A tryptophan, set in a loop of a bacterial glutathione peroxidase, was the landmark of the site we'll look at. The binder was a nanobody, and each chain is numbered sequentially, without an antibody numbering scheme.

The target: MILYDFSLNQLNGNPIDWNDFQGKKVLLVNVASQCGLTPQYTQLQELQEEFGGNDFAVLGVPCNDFAGQEPGTSEEIAVFCSTNYGVSFPLSEKVHTVGEEIHPIYKWLKDETGADVTWNFQKFLIDEEGKVTGFYSPQTEPADSHILDWIKKS

The starting nanobody: EVQLVESGGGLVQPGGSLTLSCAASGFLSDDYDMAWYRQAPGKKRELVAGIGFKDRTAYMDSVKGRFTISRDNAKNSVYLQMNSLRAEDTAVYYCATFSYESPGSPGPGYGLWGQGTLVTVSS

Modelled complex:
Amino acid sequence: MILYDFSLNQLNGNPIDWNDFQGKKVLLVNVASQCGLTPQYTQLQELQEEFGGNDFAVLGVPCNDFAGQEPGTSEEIAVFCSTNYGVSFPLSEKVHTVGEEIHPIYKWLKDETGADVTWNFQKFLIDEEGKVTGFYSPQTEPADSHILDWIKKS
Amino acid sequence: EVQLVESGGGLVQPGGSLTLSCAASGFLSDDYDMAWYRQAPGKKRELVAGIGFKDRTAYMDSVKGRFTISRDNAKNSVYLQMNSLRAEDTAVYYCATFSYESPGSPGPGYGLWGQGTLVTVSS
Repeated sequence: MILYDFSLNQLNGNPIDWNDFQGKKVLLVNVASQCGLTPQYTQLQELQEEFGGNDFAVLGVPCNDFAGQEPGTSEEIAVFCSTNYGVSFPLSEKVHTVGEEIHPIYKWLKDETGADVTWNFQKFLIDEEGKVTGFYSPQTEPADSHILDWIKKS
Repeated sequence: EVQLVESGGGLVQPGGSLTLSCAASGFLSDDYDMAWYRQAPGKKRELVAGIGFKDRTAYMDSVKGRFTISRDNAKNSVYLQMNSLRAEDTAVYYCATFSYESPGSPGPGYGLWGQGTLVTVSS
């Protein structure tokens, strides 16, 4: 299975159109607005501004599973992201990334990588064919040299 | 570079209590998040309890009401008070910290973990 086989809505409730992501590397990150790692939004936005386009996109996935750090509605999340971090990369609807109600995408990521999501801001690396090829822990900064090298690799 | 040292594990009878400690060395911001995980033999590591910004907490269902997570920012330490212990709580317990300003990236794979502390609940 690949990323494009799954259904996921945008933050506004409309379905994500995977045609917007096909052929691109996607940095997929579960996110939250009330986390010690929330400042990572700054680097995520910088990656989108510098590398976003035909070859790369960030996809943020709001999640409330870790200490209730994303309790808001979709509208509150959207206002937070735009107001505090100027986010222009896509955000999905809020989903579960662990537990019995885990979203199928995150079940697939776990099955393919062996990695559970361990906290807010865990990174999964999705290649140009929609296959997951790696992951990084929440503590790894979005602009980590390994992530940058991956983005730039032809 | 943050190093994590778990302590306080041991052998305890069902219904007993233990307090686990996690001491972090190195720099942590005032806004760090922390979580306790556990791994029983032959099982995957699972989230037990977390404490985050403004001391917001979360617990897995099976430990609610029995376990309490707390922290002391002056000591860079986080605690897990475990009461009414059961045989199924037997596991190695790990802490992890999450701070944007933590130095060093762990690279590909899993994040930073301590060595763990063993809790054995024997009947």

Every structure and binding outcome here came from computation, and none was measured. In the starting model, that tryptophan, the target's Trp119, met the binder's Asp33 and Ala35 from CDR1 and Phe98 from CDR3, while CDR2 lay against the target's Gln34 and Ala67. A script chose the replacements, building each candidate on the best design so far. Try guessing as we go.

## Candidate 1: position 56

We began with tyrosine in place of Arg56, a CDR2 residue that hydrogen-bonded to the target's Gln34. Predicted binding was sharply reduced. The variant could not be placed with confidence, but a rigid ring may have been unable to reproduce arginine's flexible reach.

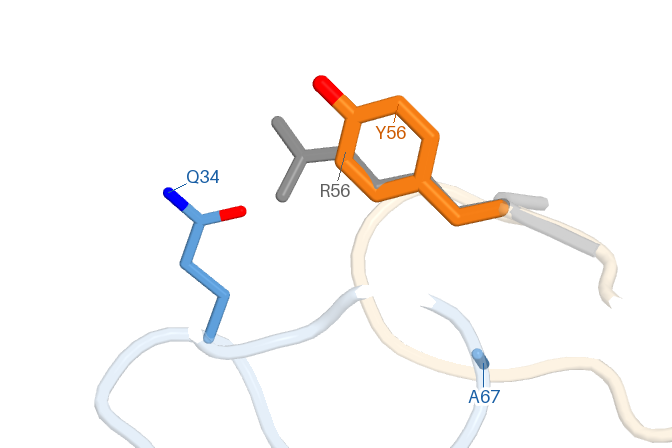
Tyrosine (orange) in place of Arg56 (gray), laid onto the earlier pose, with the target's Gln34 and Ala67 in blue. Here and below, any dashes link polar atoms that lie close in one sampled model; the text follows the consensus of the predictions, so the two can differ.

## Candidate 2: positions 31, 56, 110 and 111

Tyrosine in place of Arg56 returned, alongside tyrosine in place of Asp31, lysine in place of Tyr110 and glutamate in place of Gly111. Tyr110 had hydrogen-bonded to the target's Gly114 backbone and rested against Ala115 and Phe135, while the binder's Asp31 and Gly111 made only glancing contacts. This candidate underperformed in silico, though less severely than Tyr56 alone. No reliable pose emerged to explain the difference.

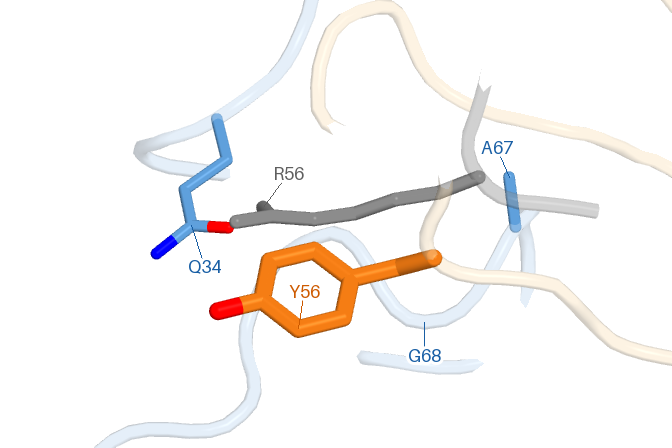
Tyrosine in place of Arg56, with the target's Gln34, Ala67 and Gly68.

## Candidate 3: position 33

Next came isoleucine in place of Asp33, which hydrogen-bonded to the target's Gln69, Trp119 and Gly36 backbone. The nanobody was predicted to bind far worse. Its pose was uncertain, but a hydrocarbon side chain cannot form those bonds, a likely reason for the loss.

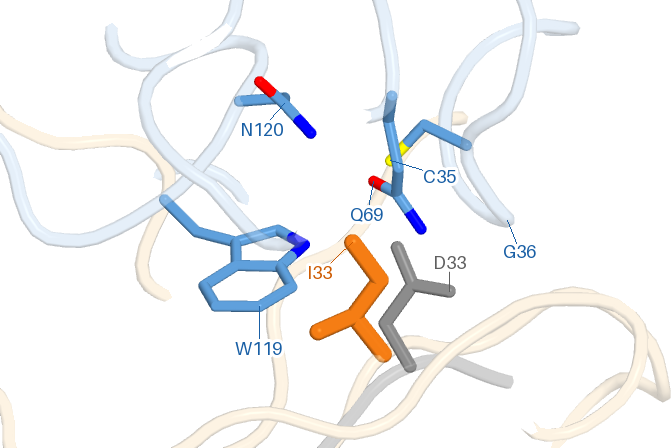
Isoleucine in place of Asp33, laid onto the earlier pose, with the target's Gly36, Gln69 and Trp119.

## Candidate 4: positions 35, 53, 106 and 111

Here we had tryptophan in place of Ala35, asparagine in place of Phe53, glutamate in place of Pro106 and serine in place of Gly111. Ala35 had sat against the target's Trp119 and Phe53 against its Gln34, while the other two grazed its Ser137. Predicted binding fell steeply, leaving no dependable pose. Crowding at position 35 was plausible, but that replacement was never tested alone.

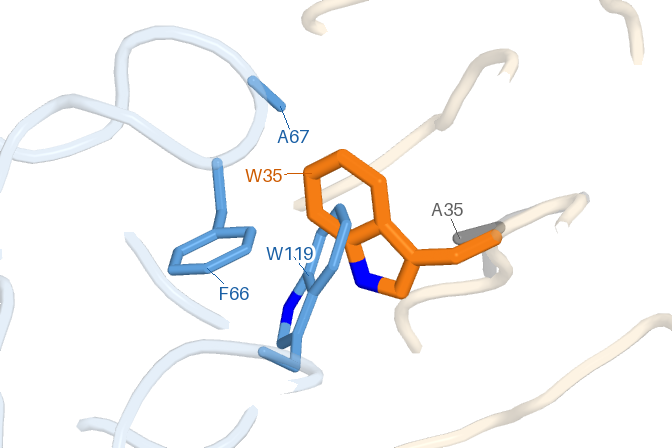
Tryptophan in place of Ala35, laid onto the earlier pose, with the target's Phe66, Ala67 and Trp119.

## Candidate 5: position 112

What about phenylalanine in place of Leu112, a CDR3 residue that just brushed the target's Gln139? It was predicted to impair binding. The new pose was unresolved, and so faint an original contact offered no explanation.

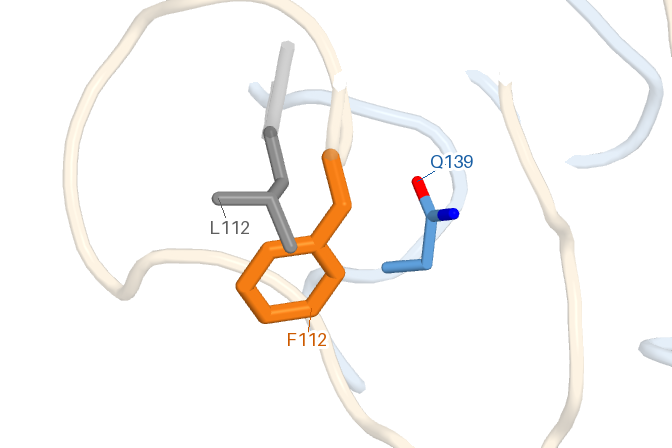
Phenylalanine in place of Leu112, with the target's Gln139.

## Candidate 6: positions 31, 98, 108 and 110

This candidate carried glutamate in place of Asp31, leucine in place of Phe98, leucine in place of Pro108 and phenylalanine in place of Tyr110. On the target, Phe98 had touched Leu37, Trp119, Pro138 and Gln139, Pro108 had met Tyr136 and His146, and Tyr110 had bonded to Gly114. The combination underperformed badly in silico. Without a trustworthy pose, the loss could not be divided among the four.

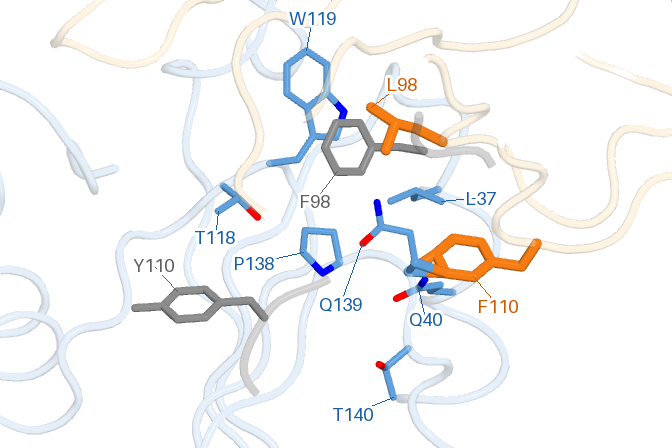
Leucine in place of Phe98 and phenylalanine in place of Tyr110, with target residues including Leu37, Trp119 and Gln139.

## Candidate 7: position 98

Leucine in place of Phe98 then came alone, changing the side chain beside the target's Leu37 and Trp119. Predicted binding was greatly reduced, and no pose was convincing. Since leucine is also hydrophobic, the position probably needed the size or flat face of the ring.

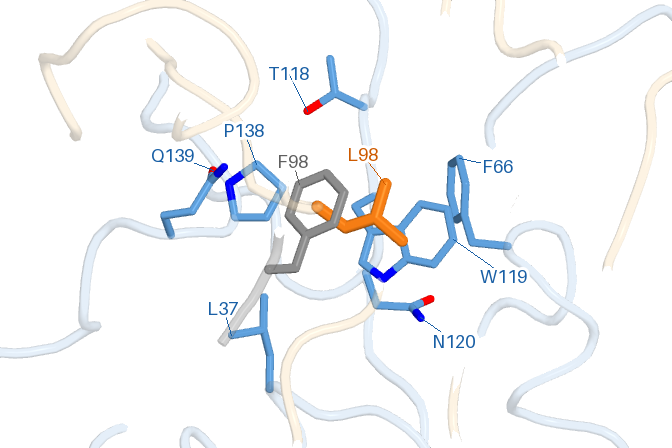
Leucine in place of Phe98, laid onto the earlier pose, with the target's Leu37, Trp119 and Pro138.

## Candidate 8: position 111

Serine in place of Gly111 also had its own turn, at a spot that only skimmed the target's Ser137 and Gln139. It was predicted to bind much worse, with no settled pose. The contacts did not explain this, though CDR3 may have needed a backbone shape that glycine adopts easily.

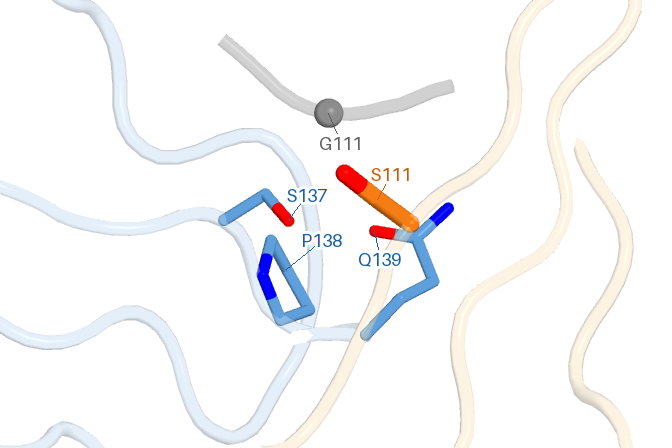
Serine in place of Gly111, laid onto the earlier pose, with the target's Ser137, Pro138 and Gln139.

## Candidate 9: positions 31, 34, 55 and 58

Still on the starting design, we had tyrosine in place of Asp31, asparagine in place of Met34, glycine in place of Asp55 and serine in place of Ala58. The first two had grazed the target's Gly36 and Trp119 respectively, Asp55 had no consistent partner, and Ala58 lay against the target's Ala67. Predicted binding was greatly improved, and this became the best design so far.

Ser58 now hydrogen-bonded to the Ala67 backbone, while the other three gained no contacts. A small hydroxyl suits an exposed loop backbone, so serine may have helped, but no variant isolated it. CDR3 also lay differently: the binder's Thr97 lost its bond to the target's Gln139, and Pro108 left the target's Tyr136 for Gln40, Gln43 and Glu141.

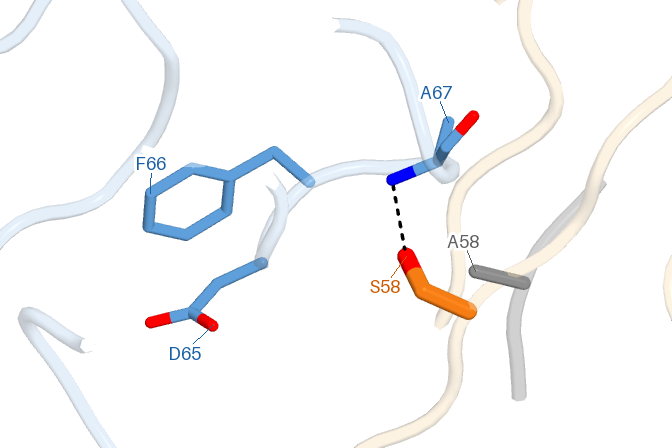
Serine in place of Ala58, with the target's Asp65, Phe66 and Ala67.

## Candidate 10: positions 53, 56, 98 and 109

Onto that design went glutamine in place of Phe53, threonine in place of Arg56, leucine in place of Phe98 and isoleucine in place of Gly109. The first two had covered the target's Gln34, Cys35 and Gly68, Phe98 had met its Leu37 and Trp119, and Gly109 made only light contact. Predicted binding dropped a long way. No firm pose emerged, but losing Phe98 probably contributed, given its earlier effect alone.

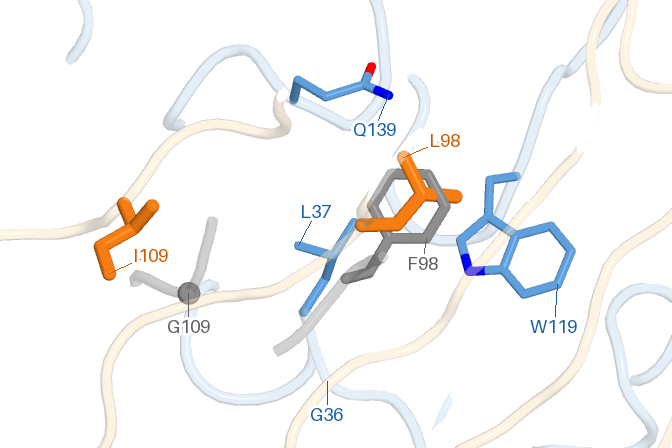
Leucine in place of Phe98 and isoleucine in place of Gly109, with the target's Gly36, Leu37 and Trp119.

## Candidate 11: positions 54, 56, 99 and 108

Then came phenylalanine in place of Lys54, serine in place of Arg56, glutamine in place of Ser99 and histidine in place of Pro108. On the target, Lys54 and Arg56 had engaged Gln34, Ser99 had brushed Gly36, and Pro108 had met Gln40, Gln43 and Glu141. The set was predicted to impair binding severely. Ser56 bonded to the target's Ala67 backbone, but Phe54 and His108 found no lasting partners, suggesting that one new bond could not repay losses in two loops.

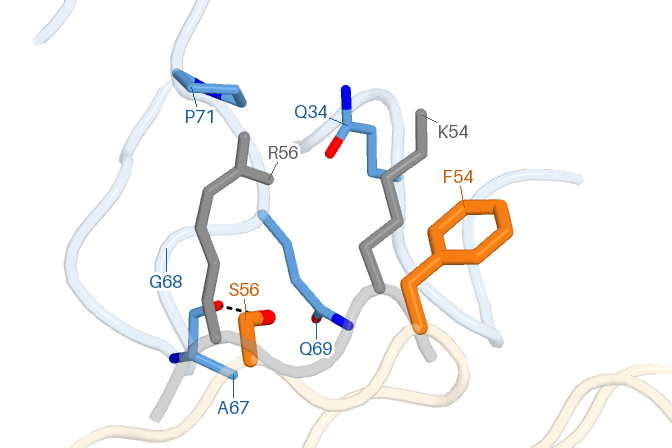
Serine in place of Arg56 and phenylalanine in place of Lys54, with the target's Gln34, Ala67 and Gly68.

## Candidate 12: position 34

Methionine in place of Asn34 restored the original residue where asparagine had scarcely reached the target's Trp119. Predicted binding was essentially unchanged, and Asn34 stayed. Methionine made no steady contact, so this position probably contributed little to the gain in candidate 9.

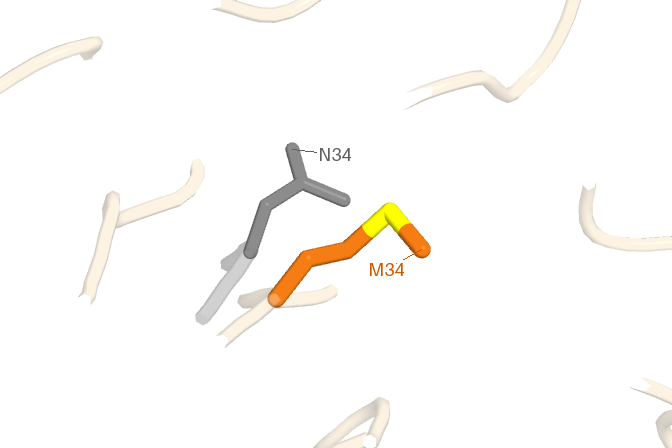
Methionine in place of Asn34, with no target residue near enough to draw.

## Candidate 13: positions 31, 54, 100 and 109

This one combined histidine in place of Tyr31 with phenylalanine in place of each of Lys54, Tyr100 and Gly109. Lys54 had touched the target's Gln34, and Tyr100 its Gly36 and Pro39, with the other two at the margins. It underperformed heavily in silico. Phe109 had no stable contact, but the others kept most of theirs, leaving the size of the loss unexplained.

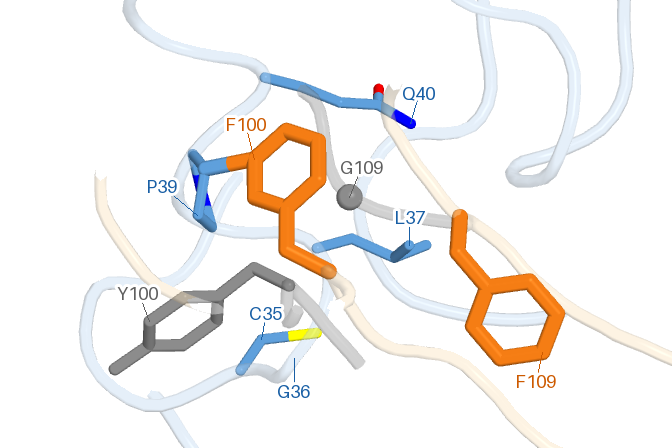
Phenylalanine in place of both Tyr100 and Gly109, with the target's Gly36, Leu37 and Pro39.

## Candidate 14: positions 31, 53, 57 and 100

Next were arginine in place of Tyr31, serine in place of Phe53, glutamine in place of Thr57 and lysine in place of Tyr100. Phe53 had leaned on the target's Gln34 and Cys35, Tyr100 had shared a backbone hydrogen bond with its Gly36, and the others were peripheral. Predicted binding was reduced. Ser53 and Lys100 hardly reached the target, and the lost aromatic packing may have outweighed new contacts elsewhere in CDR3.

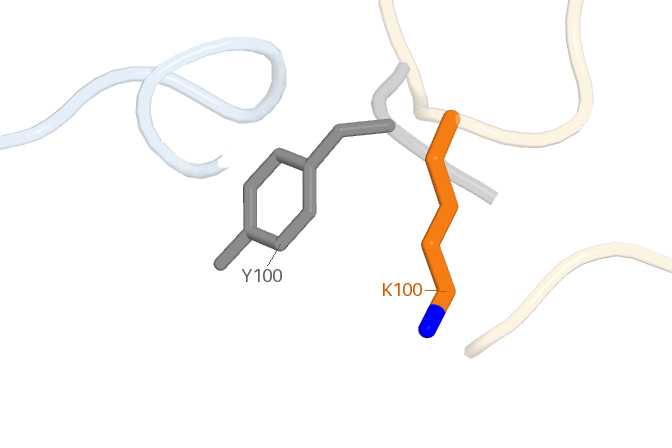
Lysine in place of Tyr100, with the old binder laid onto the new pose and no target residue close enough to draw.

## Candidate 15: position 33

Glutamate in place of Asp33 added one carbon to an acid that contacted the target's Cys35, Gly36, Gln69 and Trp119. It was predicted to bind worse. Glu33 bonded to Gly36 and Trp119 but not Gln69, and the pose shifted, parting Phe53 from the target's Gln34 and Phe98 from its Leu37. Length apparently mattered as well as polarity.

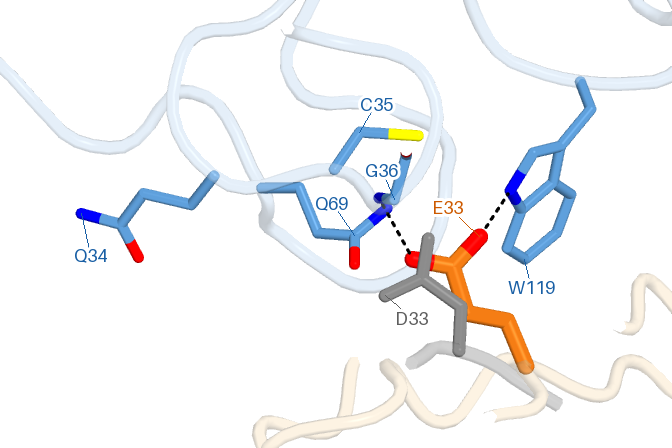
Glutamate in place of Asp33, with the target's Gly36, Gln69 and Trp119.

## Candidate 16: position 109

Isoleucine in place of Gly109 came alone this time, where glycine had lightly touched the target's Gly36, Leu37 and Pro39. It underperformed in silico, even though Ile109 gained packing against the target's Gln40 and Glu141. Perhaps a branched side chain strained the loop.

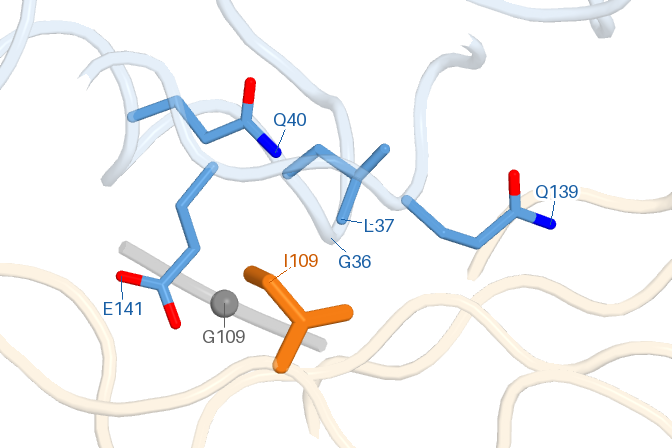
Isoleucine in place of Gly109, with the target's Leu37, Gln40 and Glu141.

## Candidate 17: position 57

Isoleucine in place of Thr57 changed a CDR2 residue that just grazed the target's Ala67. Predicted binding was improved, and the replacement was kept. Ile57 still only grazed Ala67, while Asp33 lost its packing against the target's Cys35 and Tyr100 its backbone bond to Gly36. The contacts therefore did not explain the gain.

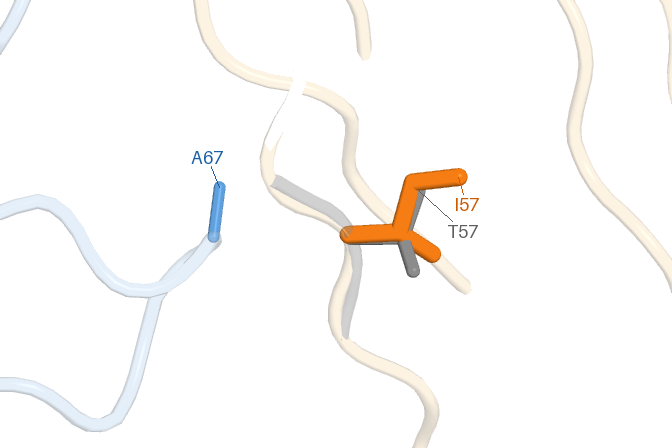
Isoleucine in place of Thr57, with the target's Ala67.

## What the predictions favored

Candidate 17 was the best design overall, predicted to bind far better than the start. It carried Tyr31, Asn34, Gly55, Ile57 and Ser58.

Its sequence: EVQLVESGGGLVQPGGSLTLSCAASGFLSDYYDNAWYRQAPGKKRELVAGIGFKGRISYMDSVKGRFTISRDNAKNSVYLQMNSLRAEDTAVYYCATFSYESPGSPGPGYGLWGQGTLVTVSS

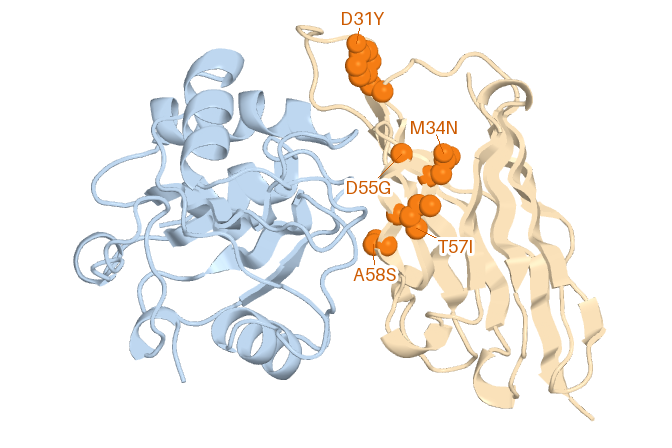
The whole final complex, with the target pale blue, the binder pale orange and side chains that differ from the start as orange spheres.

So what did this target want? The predictions favored surrounding its Trp119 with a short acid at binder position 33, which also bonded to the target's Gly36 and Gln69, and an aromatic ring at position 98. The binder's small Ala35 and framework Leu47 completed that cluster, and its Tyr37 bonded to the backbone of the target's Thr118.

In CDR2, they favored arginine at 56 to reach the target's Gln34, and isoleucine over threonine at 57. The binder's Phe53 and Ser58, like Tyr100 and Pro108 in CDR3, supplied packing or hydrogen bonds, though they were changed only in combinations.

The predictions argued against lengthening Asp33 or making it hydrophobic, shrinking Phe98, putting tyrosine at 56 or phenylalanine at 112, and giving side chains to Gly109 or Gly111. Those glycines made little contact, yet every candidate that replaced either one was predicted to bind worse.